A glutamine on a helix of bacterial cytosine deaminase sits at the centre of this binding site, touched by both the framework and the CDR3 loop of a nanobody. Beyond the helix, the target turns through an acidic loop into a strand that pairs with CDR3. All structures and binding outcomes here are computed predictions, and none has been measured.

Target sequence: MSGTLSDQHLLAEALEEARKGVASGGMPFGAVLVIGDRIVSRGHNRQIQDGDFLAHAEMTCLGAFLKSHPGPLKGDVVLAATEAPCPMCAGAAIVAGVSRIVIGETHHYSGAHDWLQTQEVELAVYQDPACIDLVTEFRRDHADRWNRFSAG

Starting nanobody: EVQLVESGGGVVQPGRSLRLSCAASGFSISDYPMHWVRQAPGKGLEWIGNIGPDGYTDNNPSLKSLVTISRDDSTNTLYLQMNSLRAEDTAIYYCARLEFIIVRRGRLLGASGYWGKGTLVTVSS

Backbone model:
Amino acid sequence: MSGTLSDQHLLAEALEEARKGVASGGMPFGAVLVIGDRIVSRGHNRQIQDGDFLAHAEMTCLGAFLKSHPGPLKGDVVLAATEAPCPMCAGAAIVAGVSRIVIGETHHYSGAHDWLQTQEVELAVYQDPACIDLVTEFRRDHADRWNRFSAG
Amino acid sequence: EVQLVESGGGVVQPGRSLRLSCAASGFSISDYPMHWVRQAPGKGLEWIGNIGPDGYTDNNPSLKSLVTISRDDSTNTLYLQMNSLRAEDTAIYYCARLEFIIVRRGRLLGASGYWGKGTLVTVSS
Repeated sequence: MSGTLSDQHLLAEALEEARKGVASGGMPFGAVLVIGDRIVSRGHNRQIQDGDFLAHAEMTCLGAFLKSHPGPLKGDVVLAATEAPCPMCAGAAIVAGVSRIVIGETHHYSGAHDWLQTQEVELAVYQDPACIDLVTEFRRDHADRWNRFSAG
Repeated sequence: EVQLVESGGGVVQPGRSLRLSCAASGFSISDYPMHWVRQAPGKGLEWIGNIGPDGYTDNNPSLKSLVTISRDDSTNTLYLQMNSLRAEDTAIYYCARLEFIIVRRGRLLGASGYWGKGTLVTVSS
């Protein structure tokens, strides 16, 4: 009963990234990239911190790894995100060779769920309470920021 | 103690509409994501969609224009409205309370939770 990363573990790691993003004044979204049962990259939304409207958590996470590991990636490549990926991030994941996407919650945003279901990618869709609560709390405490920068 | 009982299946002509019901007991359906899943003869499980605690719905994109998921919290009942039925919609329809789903191209590859026994819908002239 050990040596294998569970989806719940991956979401907890992505959530930790999301919290770092919030702590540095950004949006509450995090992601991790997994190859061969190892987390090889992490990222959080940097739209505010970097002044880059396209710097979603998934983009930051994928971009950091692919910079030194040209794709497309092969094999069992997992991207875990605290929030459902938007169309931009979903497309990036497919182009990068991600084979499985773990989604922490769709309560606040359904993302590109419809389009992803037309692709050869496996979606593991959770309604993880910690992922939901982070966004719920953020929307309550930082409504102006949410309204300006959220995809949905 | 958790029970889900589907009803409303039967024989229906192509082009017609049908509403399925799922009576839930042992829990409040407003507290959990609730799903509809179907299995056509000789096929795997196909995910139809869900409704979350907040009332928001997600649907299998290939079925989006044909189905509507709703619920009535006062009767603890989940509904599936299906329109413009075709022969290929013949299937056993299940309601389920699932903690998660694993899907690829609308096919349900895995899930964890409670299932009803299903109700058969036959679309035939």

Numbering is sequential along each chain, not by an antibody scheme. Every mutation is in the nanobody, and each candidate is built from and compared with the reference, the best design so far.

## Positions 99 and 100

What does Glu99Asp + Phe100Gly do in CDR3? Predicted binding is about the same, so the starting design remains the reference. Glycine gives up the ring's packing on target Tyr126, while position 99 goes from a glancing contact to a backbone hydrogen bond with target Gln127. The two effects may cancel.

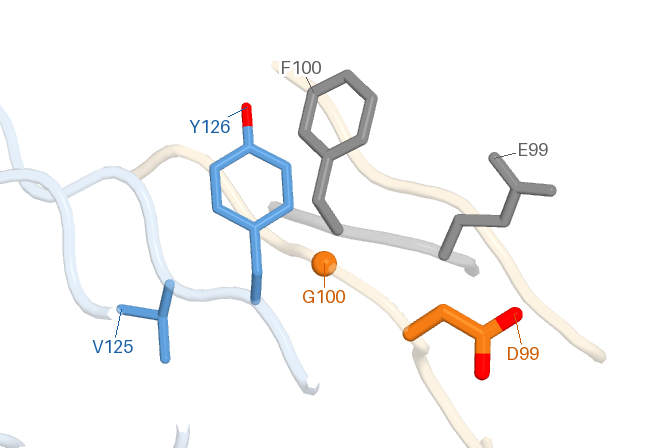
Glu99Asp + Phe100Gly beside target Val125 and Tyr126, with old side chains gray, new ones orange and target residues blue. Each close-up shows one of several predicted models, with close polar atoms joined by dashes; the text follows the consensus of the predictions, so the two can differ.

## Phenylalanine at 105

How does Arg105Phe fare? The modelled interaction gets weaker. This CDR3 arginine forms a salt bridge with target Glu120 and a hydrogen bond to the backbone of target Thr118. A phenyl ring can supply neither, a likely explanation, although the candidate cannot be placed reliably.

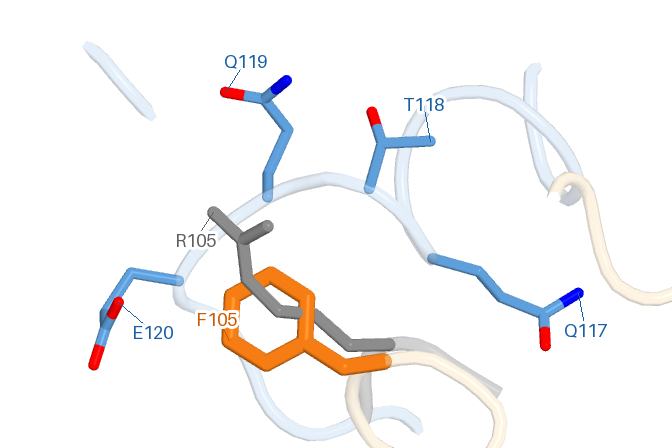
Arg105Phe near target Thr118 and Glu120.

## Positions 58, 101 and 103

What follows from Asp58Asn + Ile101Glu + Val103Thr? The candidate is predicted to bind much more weakly, and its pose is uncertain. In the reference, Ile101 rests on target Val125, and Val103 on target Gln117 and Leu123. Polar replacements probably suit this largely nonpolar patch poorly, but CDR2's Asp58, hydrogen-bonded to target Ser110, changes too.

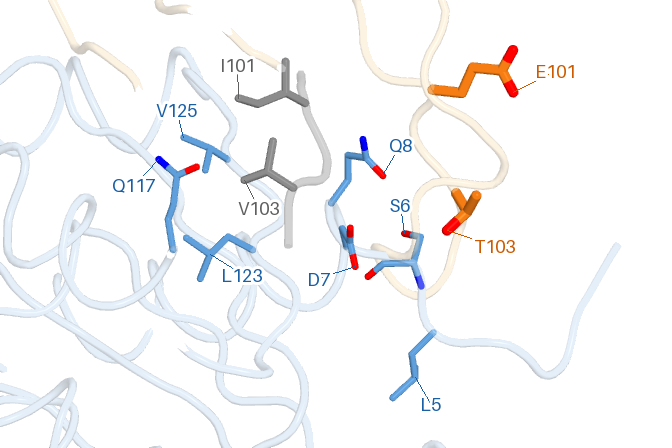
Val103Thr + Ile101Glu laid onto the reference pose, near target Gln117, Leu123 and Val125.

## Positions 59, 102 and 105

How does Asn59Asp + Ile102Tyr + Arg105Phe compare? It is predicted to weaken binding greatly, leaving no dependable pose. Besides removing the arginine, it puts an acid where Asn59 grazes target Asp114, and a large ring where Ile102 meets target Glu122 and Ala124. Repulsion or crowding could add to the cost.

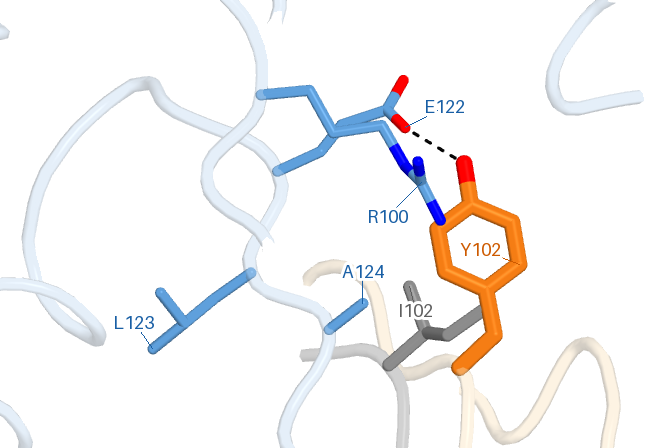
Ile102Tyr beside target Glu122, Leu123 and Ala124.

## Valine at 101

Does the single carbon removed by Ile101Val matter? Yes, the candidate is predicted to bind more weakly. Valine keeps both the backbone hydrogen bond and the packing with target Val125, and the binder's Asp58 gains a hydrogen bond to target His113. These contacts do not explain the decline, though valine may fill the space less well.

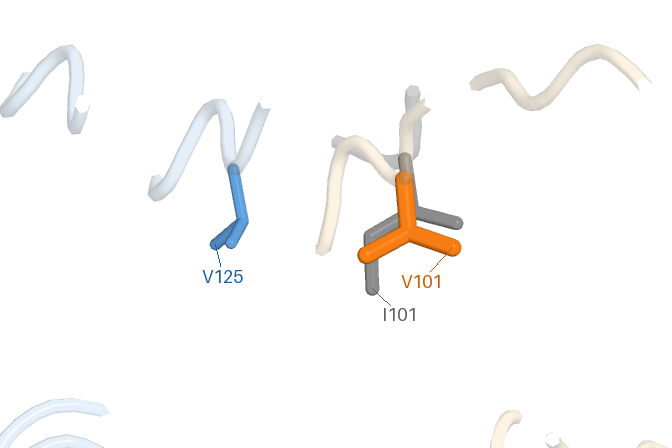
Ile101Val against target Val125.

## Positions 99, 100 and 105

What happens with Glu99Asp + Phe100Gly + Arg105Pro? The modelled interaction gets much weaker, and no trustworthy complex emerges. The first two mutations are roughly neutral as a pair, which points to proline. It cannot form arginine's salt bridge with target Glu120, and it restricts the loop's backbone.

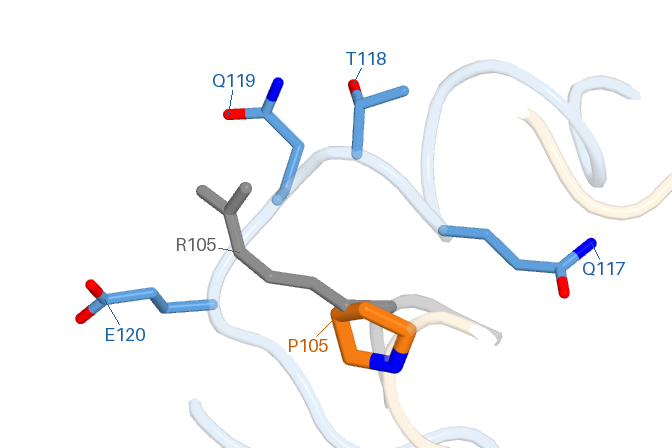
Arg105Pro near target Gln117 through Glu120.

## Positions 105 and 109

What is the effect of Arg105Asp + Leu109Tyr? Predicted binding weakens sharply, and the new contacts are uncertain. Aspartate reverses the charge facing target Glu120, plausibly turning attraction into repulsion. Tyrosine also replaces a CDR3 leucine lying against target Glu122, so the blame may be shared.

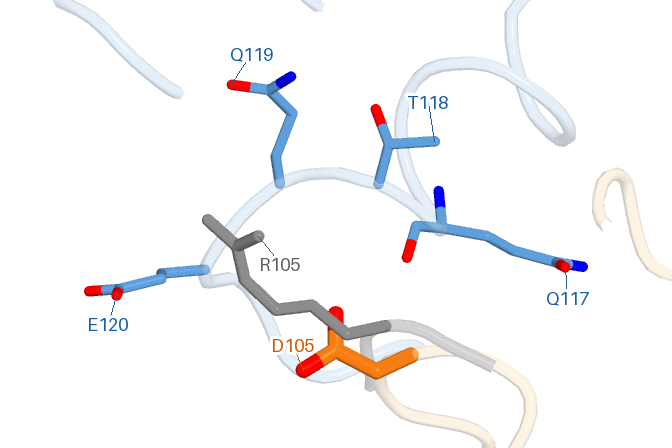
Arg105Asp beside target Thr118, Gln119 and Glu120.

## Glutamine at 106

How does CDR3 respond to Gly106Gln? The candidate is predicted to bind far more weakly, with no reliable placement. Glycine only brushes target Gln117, so lost contact is an unlikely cause. The loop may need a backbone shape that glycine adopts easily, or may lack room for a side chain.

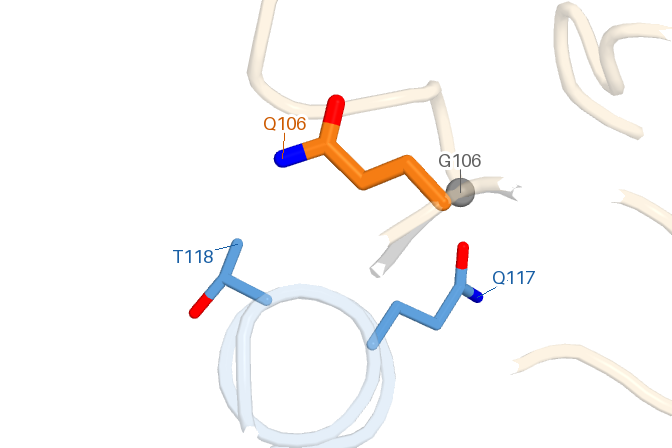
Gly106Gln near target Gln117 and Thr118.

## Positions 99, 103 and 104

Where does Glu99Gln + Val103Ala + Arg104His lead? It leads to a much weaker modelled interaction and an unresolved pose. Alanine offers less surface than valine to target Gln117 and Leu123, while histidine, usually uncharged, is a poor substitute in the salt bridge with target Glu122. Either could matter, as could the change at the lightly engaged position 99.

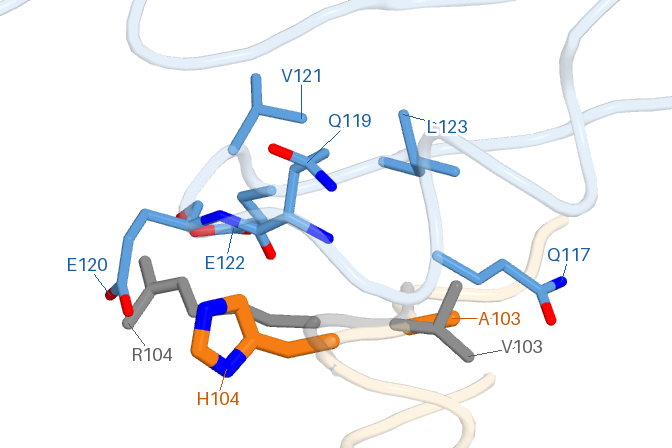
Arg104His + Val103Ala near target Gln117, Glu122 and Leu123.

## Proline at 102

What does Ile102Pro do? It is predicted to weaken binding severely, and the bound arrangement is unclear. Ile102 lies on target Glu122 and Ala124, between two binder residues that hydrogen-bond to the strand's backbone. Proline lacks an amide hydrogen and fits strands poorly, so it probably disrupts that pairing.

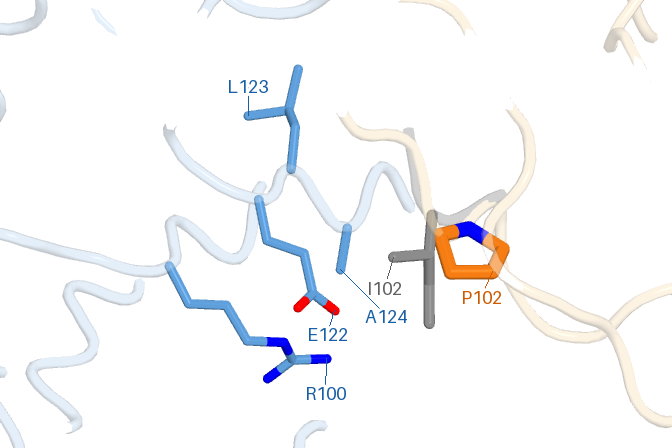
Ile102Pro beside target Glu122, Leu123 and Ala124.

## Positions 58, 105 and 106

How does Asp58Asn + Arg105Leu + Gly106Arg perform? The modelled interaction gets far weaker, without a credible pose. Leucine cannot pair its side chain with the charge of target Glu120, and an arginine one position later apparently does not compensate. The glycine is lost as well, and the share due to position 58 is unknown.

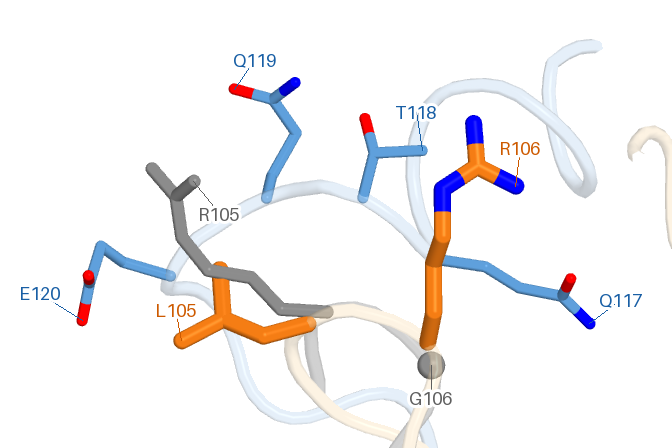
Arg105Leu + Gly106Arg near target Gln117 through Glu120.

## Isoleucine at 103

Does the single carbon added by Val103Ile matter? Yes, this candidate is predicted to bind much more tightly and becomes the reference. Like valine, isoleucine sits against target Gln117 and Leu123 and shares a backbone hydrogen bond with the latter, but it may fill the space better.

Elsewhere, the binder's Asp31 and Pro33 gain contact with target His107, and its Glu99 forms a backbone hydrogen bond with target Gln127. Framework Trp47 leaves target His113, suggesting that the nanobody settles a little differently.

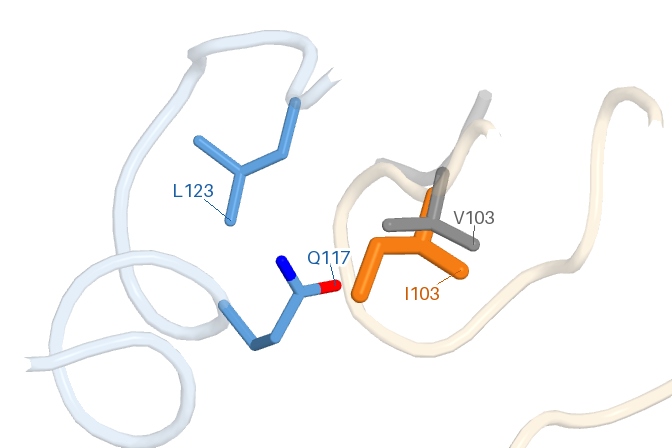
Val103Ile against target Gln117 and Leu123.

## Aspartate at 99

What does Glu99Asp do alone? It is predicted to weaken binding substantially. The backbone hydrogen bond with target Gln127 survives, so the local contact offers no explanation. The cause may be indirect: the binder's Pro33 loses target His107 and its Arg104 loses target Val121, although Trp47 regains target His113.

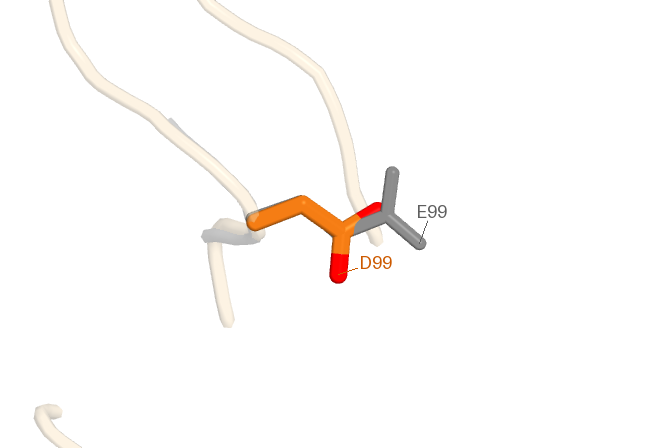
Glu99Asp, with no target residue near enough to draw.

## Asparagine at 58

How does Asp58Asn fare by itself? The candidate is predicted to bind more weakly. In this reference, Asp58 touches target His113 and lies near the like charge of target Asp114. Asparagine keeps the contact and removes the charge, which might be expected to help. However, the binder's Arg105 loses a backbone hydrogen bond to target Gln117, perhaps outweighing gains elsewhere.

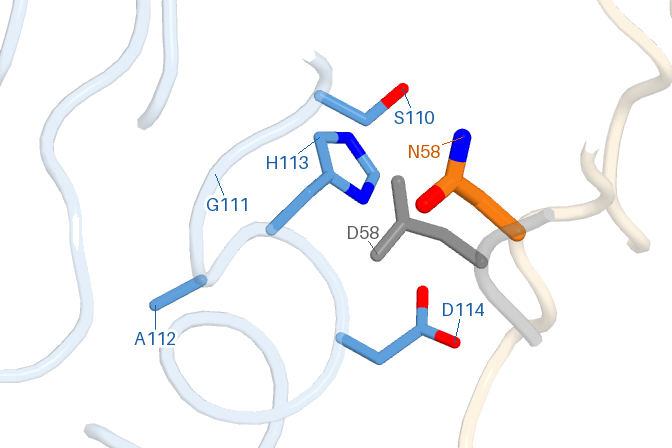
Asp58Asn near target Ser110, His113 and Asp114.

## Positions 58, 101 and 103 revisited

What comes of Asp58Asn + Ile101Tyr + Ile103Leu? The modelled interaction gets stronger, and all three mutations enter the reference. Tyr101 retains isoleucine's contacts with target Val125 and adds a hydrogen bond to target His113, linking strand and helix. Asn58 hydrogen-bonds to target Ser110 and touches Asp114. Leu103 stays against target Gln117 and keeps the backbone bond with target Leu123, though not the packing there.

Tyrosine's ring and polar tip make it a plausible contributor, especially as Asp58Asn alone is unfavorable, but no candidate isolates it.

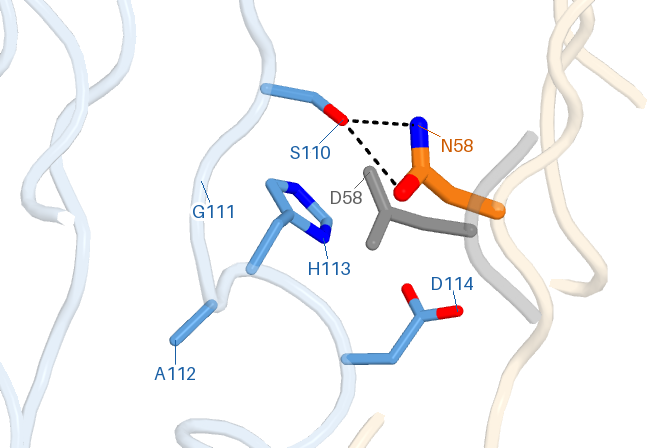
Asp58Asn beside target Ser110 through Asp114.

## Positions 59, 102 and 104

How does Asn59Lys + Ile102Tyr + Arg104Gln compare? It is predicted to weaken binding, so the reference stands. Position 59 loses its backbone hydrogen bond to target Asp114, and position 104 trades a salt bridge with target Glu122 for a hydrogen bond to the backbone of target Glu120. Tyr102 reaches target Tyr126 but leaves Glu122. The new contacts apparently do not repay the losses.

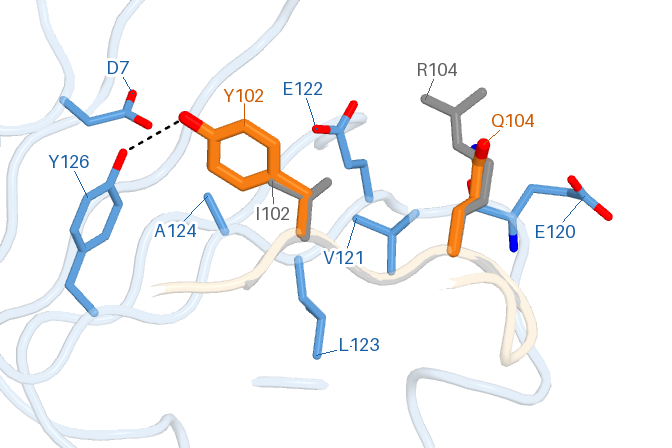
Ile102Tyr + Arg104Gln near target Glu120, Glu122, Ala124 and Tyr126.

## Positions 58 and 99

What happens with Asn58Leu + Glu99Asp? The candidate is predicted to bind more tightly and takes over as the reference. Leu58 gives up a hydrogen bond to spread across target Ser110, His113 and Asp114, while Asp99 keeps the backbone bond with target Gln127. In CDR1, Tyr32 gains contact with target His107, and Pro33 with target Thr106.

Even polar residues offer carbon surfaces for leucine to cover. That may explain the gain, since Glu99Asp alone is unfavorable in an earlier reference, but the two mutations are not separated here.

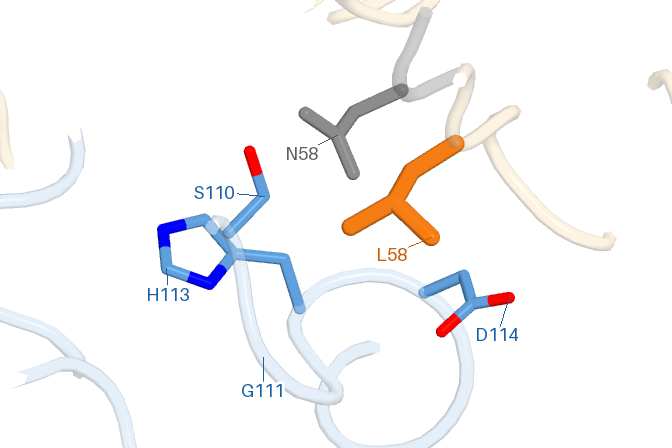
Asn58Leu against target Ser110, His113 and Asp114.

## Proline at 105

What does Arg105Pro do on its own? The modelled interaction gets much weaker, and the mutation is not kept. Arginine provides a salt bridge with target Glu120 and a backbone hydrogen bond to target Gln117. Proline, with neither a charge nor an amide hydrogen, loses both and only skims the surface, which probably accounts for the drop.

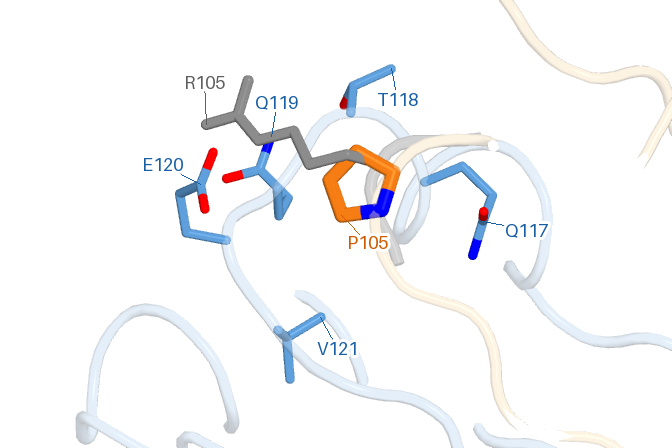
Arg105Pro near target Gln117, Glu120 and Val121.

## What the predictions favor

The best design overall carries Asp58Leu + Glu99Asp + Ile101Tyr + Val103Leu and is predicted to bind much more tightly than the start, with a confidently modelled interface.

Final nanobody: EVQLVESGGGVVQPGRSLRLSCAASGFSISDYPMHWVRQAPGKGLEWIGNIGPDGYTLNNPSLKSLVTISRDDSTNTLYLQMNSLRAEDTAIYYCARLDFYILRRGRLLGASGYWGKGTLVTVSS

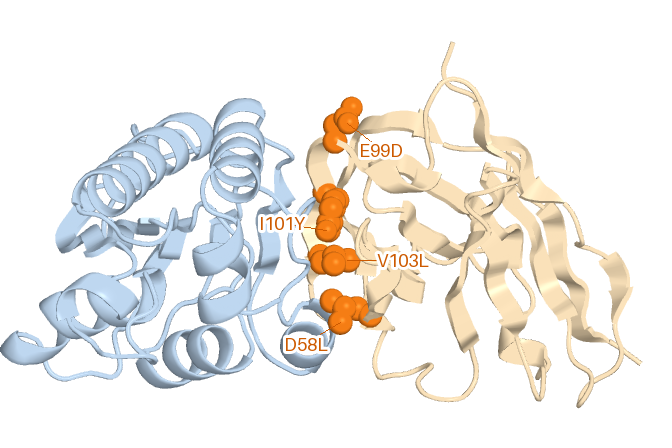
The final complex, with the target pale blue, the nanobody pale orange and side chains that differ from the start as orange spheres.

The predictions favor a CDR3 whose backbone at 99, 101 and 103 pairs with target Gln127, Val125 and Leu123. Along it, they favor a large side chain at 101 (tyrosine also reaches target His113), isoleucine at 102, and isoleucine or leucine at 103. Arginines at 104 and 105 complement target Glu120 and Glu122, with glycine next at 106. In CDR2, leucine at 58 covers the start of the target helix, though it is supported only in combination with Asp99.

They disfavor proline at 102, every tested replacement of Arg105 or Gly106, and smaller or acidic side chains on the 101 and 103 face, with some of that evidence coming from combined mutations. Changes at 58 and 99 are best judged in context, since mutations that weaken predicted binding alone also appear in stronger combinations.